An arginine on a loop of 50S ribosomal protein L25 from Buchnera aphidicola marks this site, where lysine-rich loops border strands bearing aromatic and aliphatic side chains. The binder is a nanobody, numbered sequentially along its chain. All structures and outcomes here are a prediction model's judgments, not laboratory measurements.

Target: MITINASKRNFCGTKNSRKLRLKNYFPSIIYGKKKSSILIQLKQDDILNLFNKNTLTNANFLIIIEDIQINVKLKEIQKHPFKNKFIHIDFVRI

Starting nanobody: QVQLVESGGGLAKPGGSLRLSCVATGTIRRNALLGWYRQAPGKDRELVAEIYGDRYIQYADSVKGRFTISRDDAKNAVYLQMSDLKSEDTAVYYCNIAWDDFDDDGVDYYNYWGQGTRVTVSS

Predicted complex (target, then binder):
């Protein structure tokens, strides 16, 4: 079982606080199984390390968001064409 | 700051049709999650339909086959075509648009709701 730690997105609010842009994170989403989609973010280094150490084609993942655990598989990966950097990952519930 | 302007609500008879529109002041990103929610009196807000980029569309079971969500990126708009309306479709309908702004400097996230448009279906 391959585990991925994820966090919910912190949306820019009306509180007038400038936020430093989150560096080392990229957007991701969990959808499917007639449940509302979950907008998350992942750390670049965590996912790069995971992919470097494993063959992840058709693998099942357990995504942990605080105290919620969701079984998923990869649906789509978008990587930067020239940098070793993820742009977006879609997960689908299983 | 992005604003969402909803329109198209109103009174309909059972079996009728309405088209809800939600126009954003700004470009809707390809990876945006666009949704319509509704809230009937005394009930919790519920998902009606959502569309994520060009990859995923979902409908509540109660509206599947009757409602169609769509997006028009040139007009910065999301639509809900409602057909075969029923009395249980009576609710305030809310548009939701969420997206990311991701570049070499990092990422920011946005999530906006409209003010709602009332739909009433009465016999």
């Amino acid at each position: 079982m391959i585990t991925i730690n994820a966090s919910k997105r912190n949306f820019c609010g009306t509180k007038n606080s400038r936020k430093l842009r989150l560096k080392n994170y990229f957007p991701s989403i969990i959808y499917g199984k007639k449940k509302s989609s979950i907008l998350i973010q992942l750390k670049q280094d965590d996912i790069l390390n995971l992919f470097n150490k494993n063959t992840l084609t058709n693998a099942n993942f357990l995504i942990i968001i605080e105290d919620i655990q969701i079984n998923v598989k990869l649906k789509e990966i978008q990587k930067h064409p020239f940098k070793n950097k993820f742009i977006h990952i879609d997960f689908v519930r299983i | 700051q992005v604003q969402l302007v909803e329109s198209g609500g109103g009174l309909a008879k059972p079996g009728g049709s309405l088209r809800l529109s939600c126009v954003a002041t700004g470009t809707i990103r390809r990876n945006a999650l666009l949704g319509w929610y509704r809230q009937a009196p005394g009930k919790d807000r519920e998902l009606v339909a959502e569309i994520y980029g060009d990859r995923y569309i979902q409908y509540a079971d109660s509206v599947k086959g009757r409602f169609t969500i769509s997006r028009d990126d040139a007009k910065n708009a999301v639509y809900l075509q409602m057909s075969d309306l029923k009395s249980e479709d009576t609710a305030v309908y809310y548009c939701n648009i969420a997206w990311d702004d991701f570049d070499d400097d990092g990422v920011d996230y946005y999530n906006y709701w409209g003010q709602g448009t009332r739909v009433t279906v009465s016999s």

Each mutant is built on and compared with the baseline, the best design so far. Swaps always name binder residues.

## Mutant 1

Q: Y52 in CDR2 packs against the target's I29, Y31 and H88, hydrogen bonding to H88. D105 in CDR3 only grazes target R21 and K23. What does Y52L+D105R do?

A: It ranks far worse, with no reliable pose. Leucine may cover the patch less well than a ring, and arginine may be repelled by the basic loop.

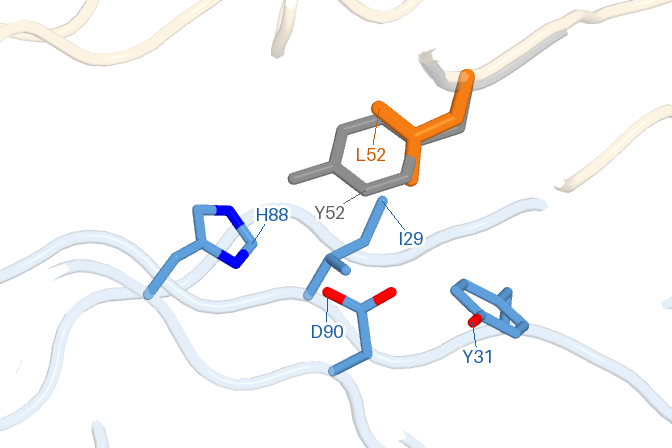
Y52L overlaid on the earlier pose near target I29, Y31, H88 and D90, with the old side chain gray, the new orange and target residues blue. The close-ups each come from a single predicted structure, whose polar contacts are dashed; the description keeps to bonds found in a majority of the models.

## Mutant 2

Q: In CDR3, D100 rests on target P27. Y109 lies against target R9, N10, F11, P27 and Q41, hydrogen bonding to Q41 and, backbone to backbone, C12. How does D100L+Y109K fare?

A: Predicted affinity decreases sharply, and the pose shifts. L100 meets target L39 and I40, while K109 just brushes K8, N10 and L39. Lysine probably cannot replace a broad ring in this partly basic pocket.

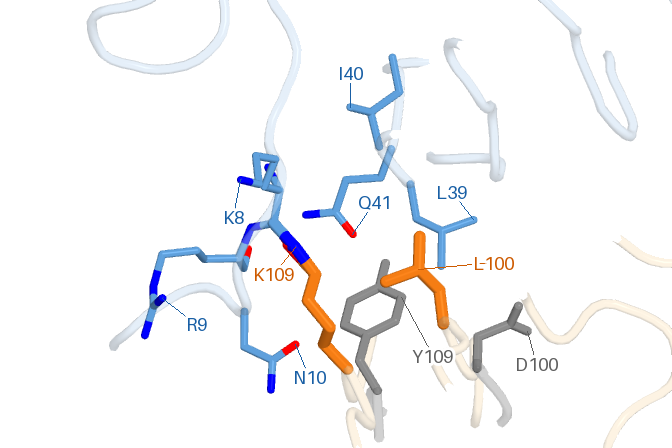
D100L+Y109K near target R9, N10, L39 and Q41, with the old binder overlaid on the new pose.

## Mutant 3

Q: Y56 in CDR2 packs on target Y31 and G32 and hydrogen bonds to G32's backbone. In CDR3, D103 forms a salt bridge with target R21, and N111 touches target F11. What follows from Y56T+D103E+N111T?

A: This is a far poorer predicted binder, without a dependable pose. Glutamate keeps the charge, so the lost ring is a plausible cause, though no swap is isolated.

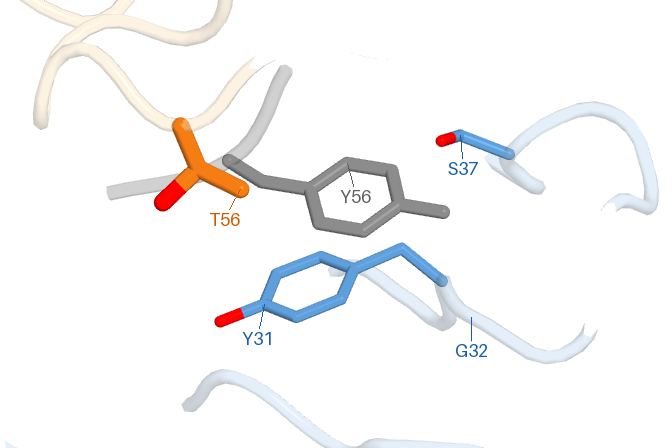
Y56T overlaid on the earlier pose beside target Y31, G32 and S37.

## Mutant 4

Q: Y56 covers target Y31 and G32, and Y109 fills the pocket around target F11 and P27. What is the effect of Y56D+Y109I?

A: It is predicted to impair binding severely, and no clear pose emerges. Removing two rings likely strips packing from both ends of the interface.

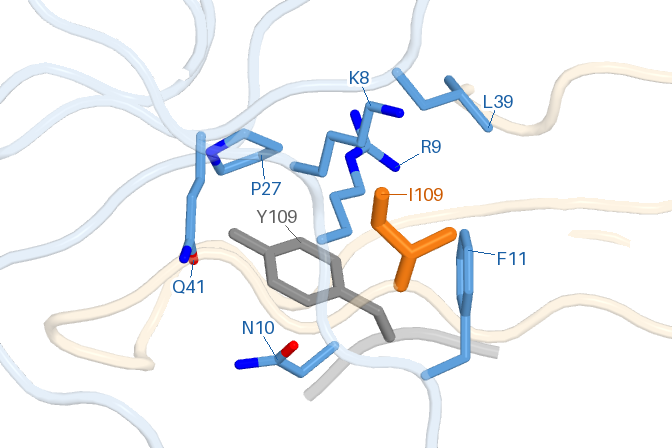
Y109I overlaid on the earlier pose among target R9, F11, P27 and Q41.

## Mutant 5

Q: D103 pairs with target R21, while D105 sits loosely near R21 and K23. How does D103R+D105Q compare?

A: It ranks far worse, and its placement is uncertain. Two negative charges go and a positive one arrives beside a basic loop, which suggests repulsion.

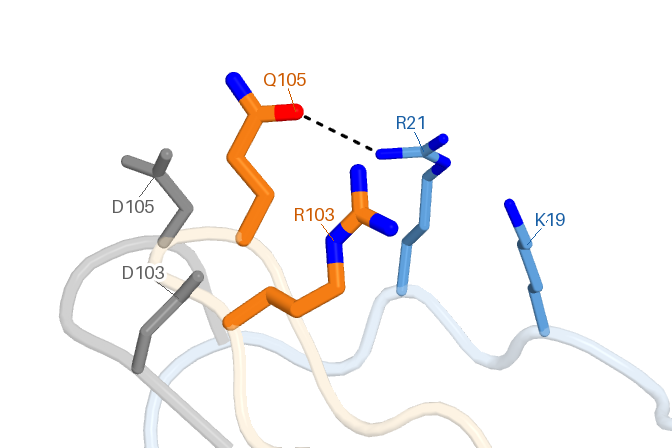
D103R+D105Q near target K19 and R21.

## Mutant 6

Q: Y52 sits on target I29, Y31 and H88, and D104 in CDR3 makes salt bridges with target K83 and K85. What happens with Y52R+D104S?

A: The pair is predicted to be very damaging, leaving no trustworthy pose. Arginine may fit the largely nonpolar patch badly, and serine cannot form salt bridges.

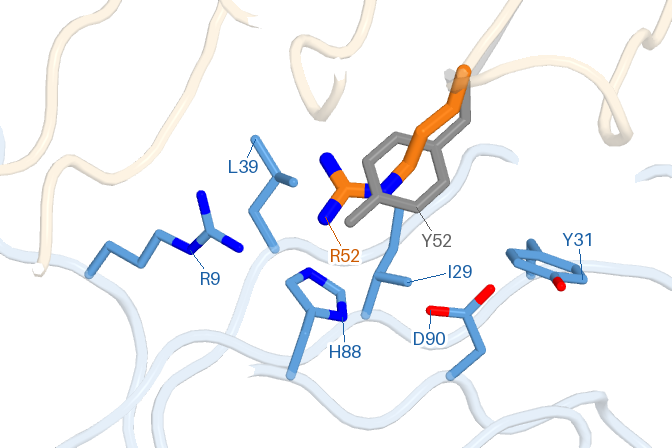
Y52R overlaid on the earlier pose near target I29, Y31, H88 and D90.

## Mutant 7

Q: D100 contacts target P27, and F102 in CDR3 nestles among target F26, P27, K85 and I87. Where does D100G+F102A rank?

A: Far worse than the baseline. G100 and A102 scarcely reach P27, A102 only skims I87, and the binder's D101 loses its bonds to target R21. Lost hydrophobic packing and a looser loop could both contribute.

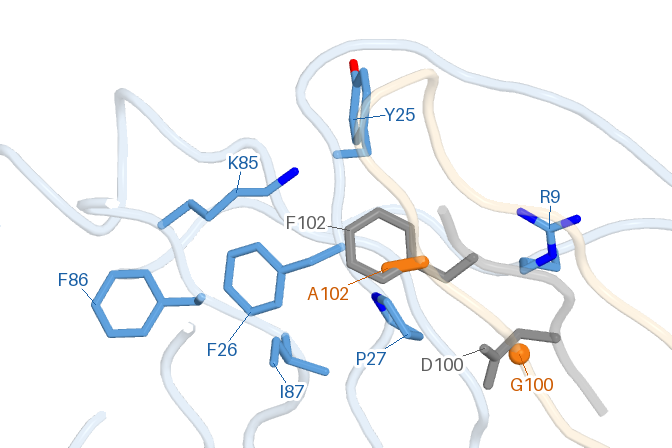
D100G+F102A near target F26, P27, K85 and I87.

## Mutant 8

Q: R55 in CDR2 makes salt bridges with target E76 and D90. In CDR3, V107 touches target Y25 and pairs backbones with L22, while D108 touches target C12 and forms a salt bridge with R21. What does R55H+V107L+D108R do?

A: Predicted affinity decreases greatly, with no settled pose. Histidine is shorter and mostly neutral, and R108 would face another arginine, so both charge pairings probably fail.

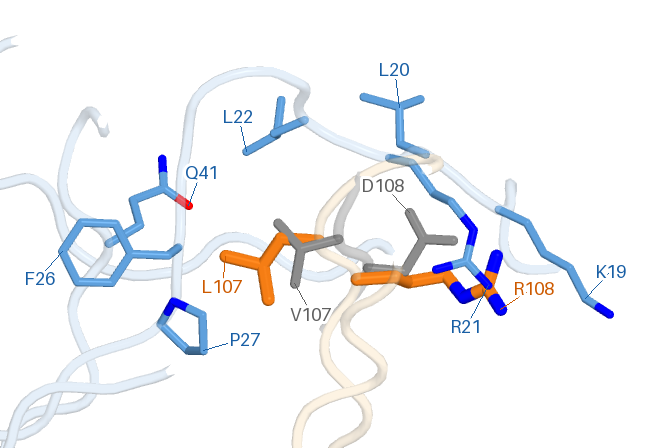
V107L+D108R near target K19, R21, L22 and F26.

## Mutant 9

Q: D104 pairs with target K83 and K85, and V107 lies along target L22 and Y25. How does D104S+V107I fare?

A: It is a much poorer predicted binder. I107 packs on target Y25 and F26 but lacks the backbone bond to L22. S104 holds no lasting contact, and the binder's D101 releases target R21. Lost charge or altered shape may displace the loop.

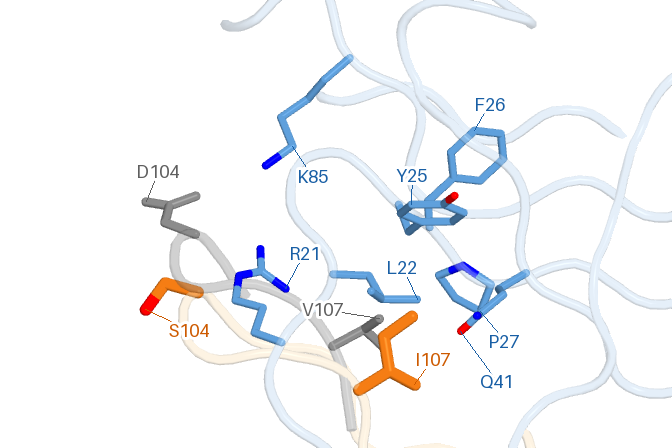
D104S+V107I near target L22, Y25, F26 and K85.

## Mutant 10

Q: Y56 leans on target Y31 and G32, and N111 on target F11. What comes of Y56G+N111D?

A: The mutant ranks far worse and cannot be placed reliably. Glycine removes all side-chain packing, and aspartate may be a poor neighbour for phenylalanine.

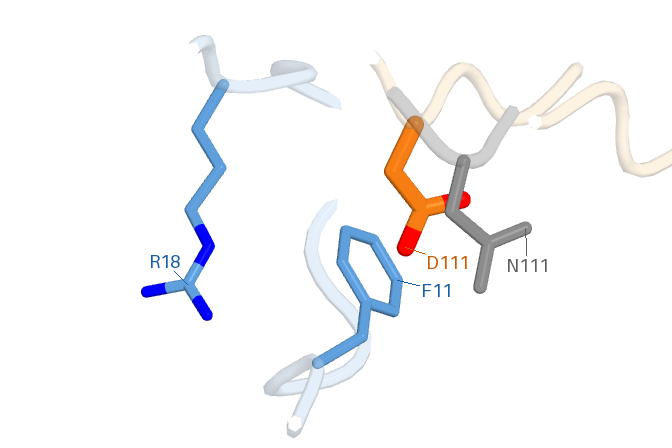
N111D near target F11 and R18.

## Mutant 11

Q: Y52 covers target I29, Y31 and H88, V107 adjoins target L22 and Y25, and D108 pairs with target R21. What about Y52G+V107L+D108A?

A: These swaps are predicted to impair binding heavily, with no convincing pose. A ring and a salt-bridging acid disappear together, and either could matter.

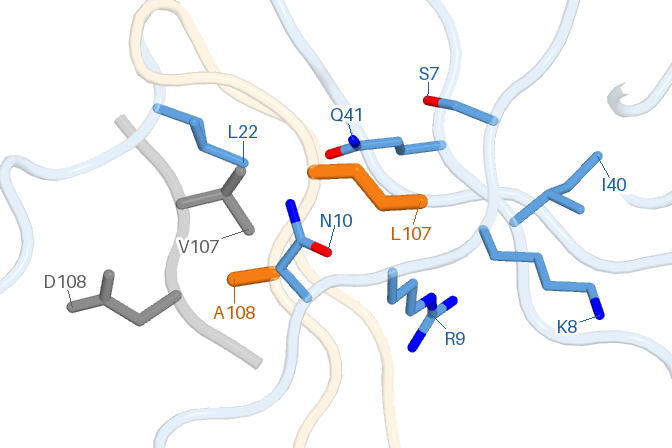
V107L+D108A overlaid on the earlier pose near target R9, N10, L22 and Q41.

## Mutant 12

Q: Q58 in CDR2 touches target K34 and hydrogen bonds to the backbones of K34 and K35. D103 has its salt bridge to target R21. How does Q58Y+D103Y compare?

A: It ranks better and becomes the baseline. Y58 packs along target K34, K35 and S36, and Y103 against R21. The binder's Y56 gains backbone bonds to target K34 and K35, although Y52 leaves target H88. Rings can lie against long basic side chains, which may explain the gain from either swap.

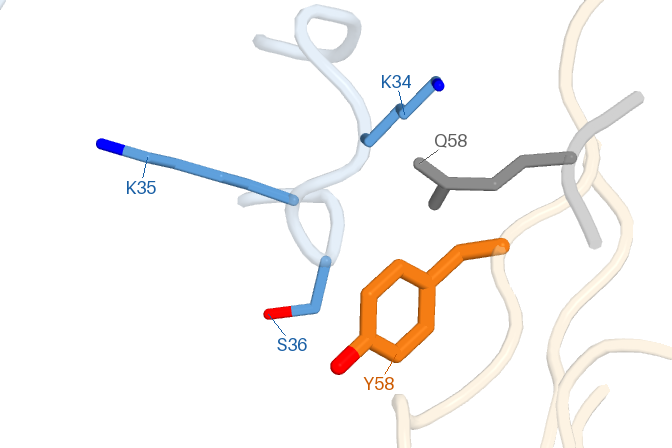
Q58Y beside target K34, K35 and S36.

## Mutant 13

Q: R55 bridges target E76 and D90. Y56 now packs on target Y31, G32 and K35, bonding to the backbones of G32, K34 and K35. What does R55K+Y56V do?

A: Predicted affinity decreases steeply. K55 keeps both salt bridges and adds a hydrogen bond to target Y31, but V56 makes no stable contact. Losing the tyrosine is the likelier cause, in line with T, D and G at 56.

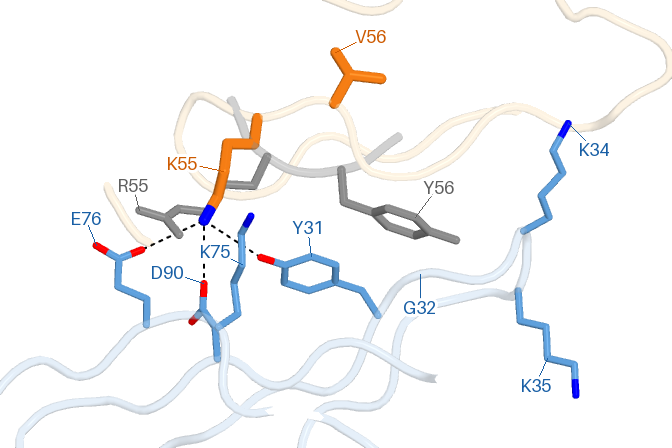
R55K+Y56V near target Y31, G32, K35, E76 and D90.

## Mutant 14

Q: In this baseline, D100 touches target P27 and forms a salt bridge with R9. Y109 packs on target R9, F11, L22, P27 and Q41, hydrogen bonding to Q41 and K19's backbone. How does D100N+Y109F fare?

A: It is a better predicted binder, and both swaps carry forward. N100 keeps P27 and hydrogen bonds to R9. F109 retains the packing, adds target N10 and pairs backbones with C12. The binder's N31 also engages target Q78 and H88. The pocket apparently needs the ring more than the hydroxyl.

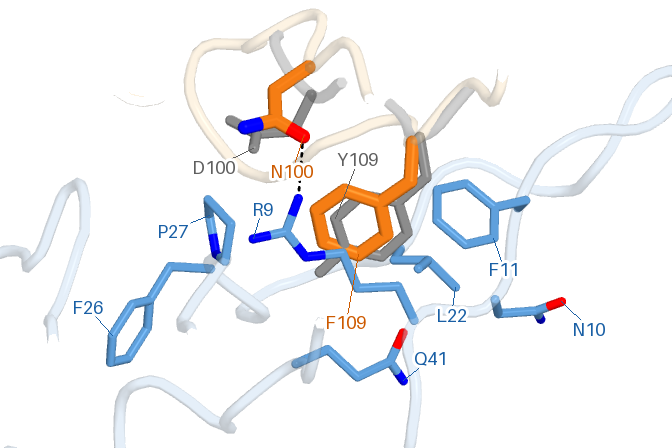
D100N+Y109F among target R9, F11, L22, P27 and Q41.

## Mutant 15

Q: Y52 now contacts target I29, Y31 and D90, hydrogen bonding to D90, and F109 occupies the pocket around target F11 and P27. What follows from Y52H+F109Y?

A: The mutant ranks far worse, with no credible pose. Tyrosine at 109 served in earlier baselines, so the smaller, more polar ring of H52 is the stronger suspect.

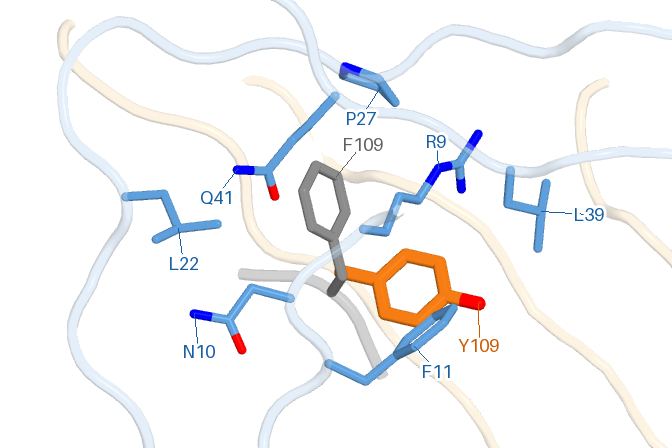
F109Y overlaid on the earlier pose among target R9, F11, P27 and Q41.

## Mutant 16

Q: Y52 lies on target I29, Y31 and D90. In CDR3, W99 has no consistent target contact, while D105 now forms a salt bridge with target K23 and pairs backbones with N24. What is the effect of Y52F+W99M+D105Q?

A: It is predicted to improve binding and becomes the baseline. F52 packs on target I29, Y31 and H88, Q105 rests on R21, and the binder's D108 gains contacts with target K19 and L20. M99 stays out of contact, leaving its role unexplained. A six-membered ring seems to suffice at 52, though the credit cannot be divided.

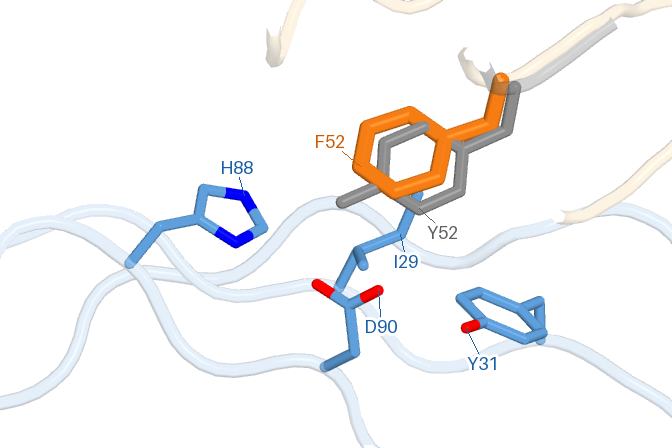
Y52F near target I29, Y31, H88 and D90.

## What the target favors

The best design is mutant 16, carrying Y52F+Q58Y+W99M+D100N+D103Y+D105Q+Y109F. It ranks far better than the start, with a confidently modelled interface.

Final nanobody: QVQLVESGGGLAKPGGSLRLSCVATGTIRRNALLGWYRQAPGKDRELVAEIFGDRYIYYADSVKGRFTISRDDAKNAVYLQMSDLKSEDTAVYYCNIAMNDFYDQGVDFYNYWGQGTRVTVSS

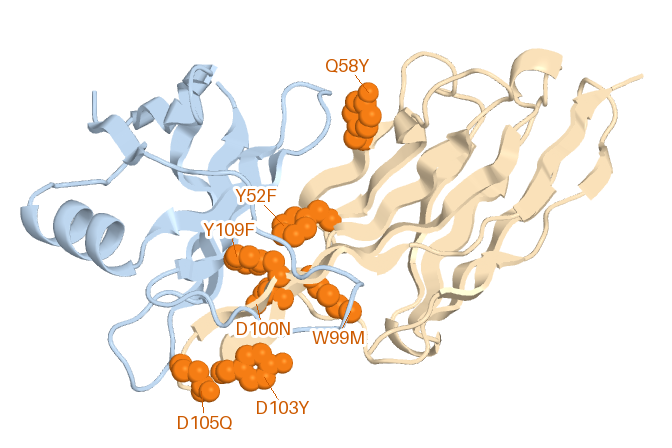
The final complex, with the target pale blue, the binder pale orange and side chains that differ from the start as orange spheres.

Every mutant combines swaps, so preferences at single positions are inferred. Above all, the predictions favor aromatic rings. In CDR2, these are phenylalanine or tyrosine at 52 against target I29 and Y31, tyrosine at 56 on target Y31 and G32, and tyrosine at 58 along target K34 to S36. In CDR3, they are F102 against target F26, P27 and I87, Y103 on target R21, and phenylalanine or tyrosine at 109 in the pocket by target F11 and P27.

Around the rings, the predictions favor a positive residue at 55 for target E76 and D90, aspartate at 108 for target R21, and valine at 107 pairing backbones with target L22. Neutral amides fit at 100 and 105. They disfavor small, aliphatic or charged replacements for the rings, histidine at 52, serine at 104, and arginine at 103, 105 or 108 beside the target's basic loop.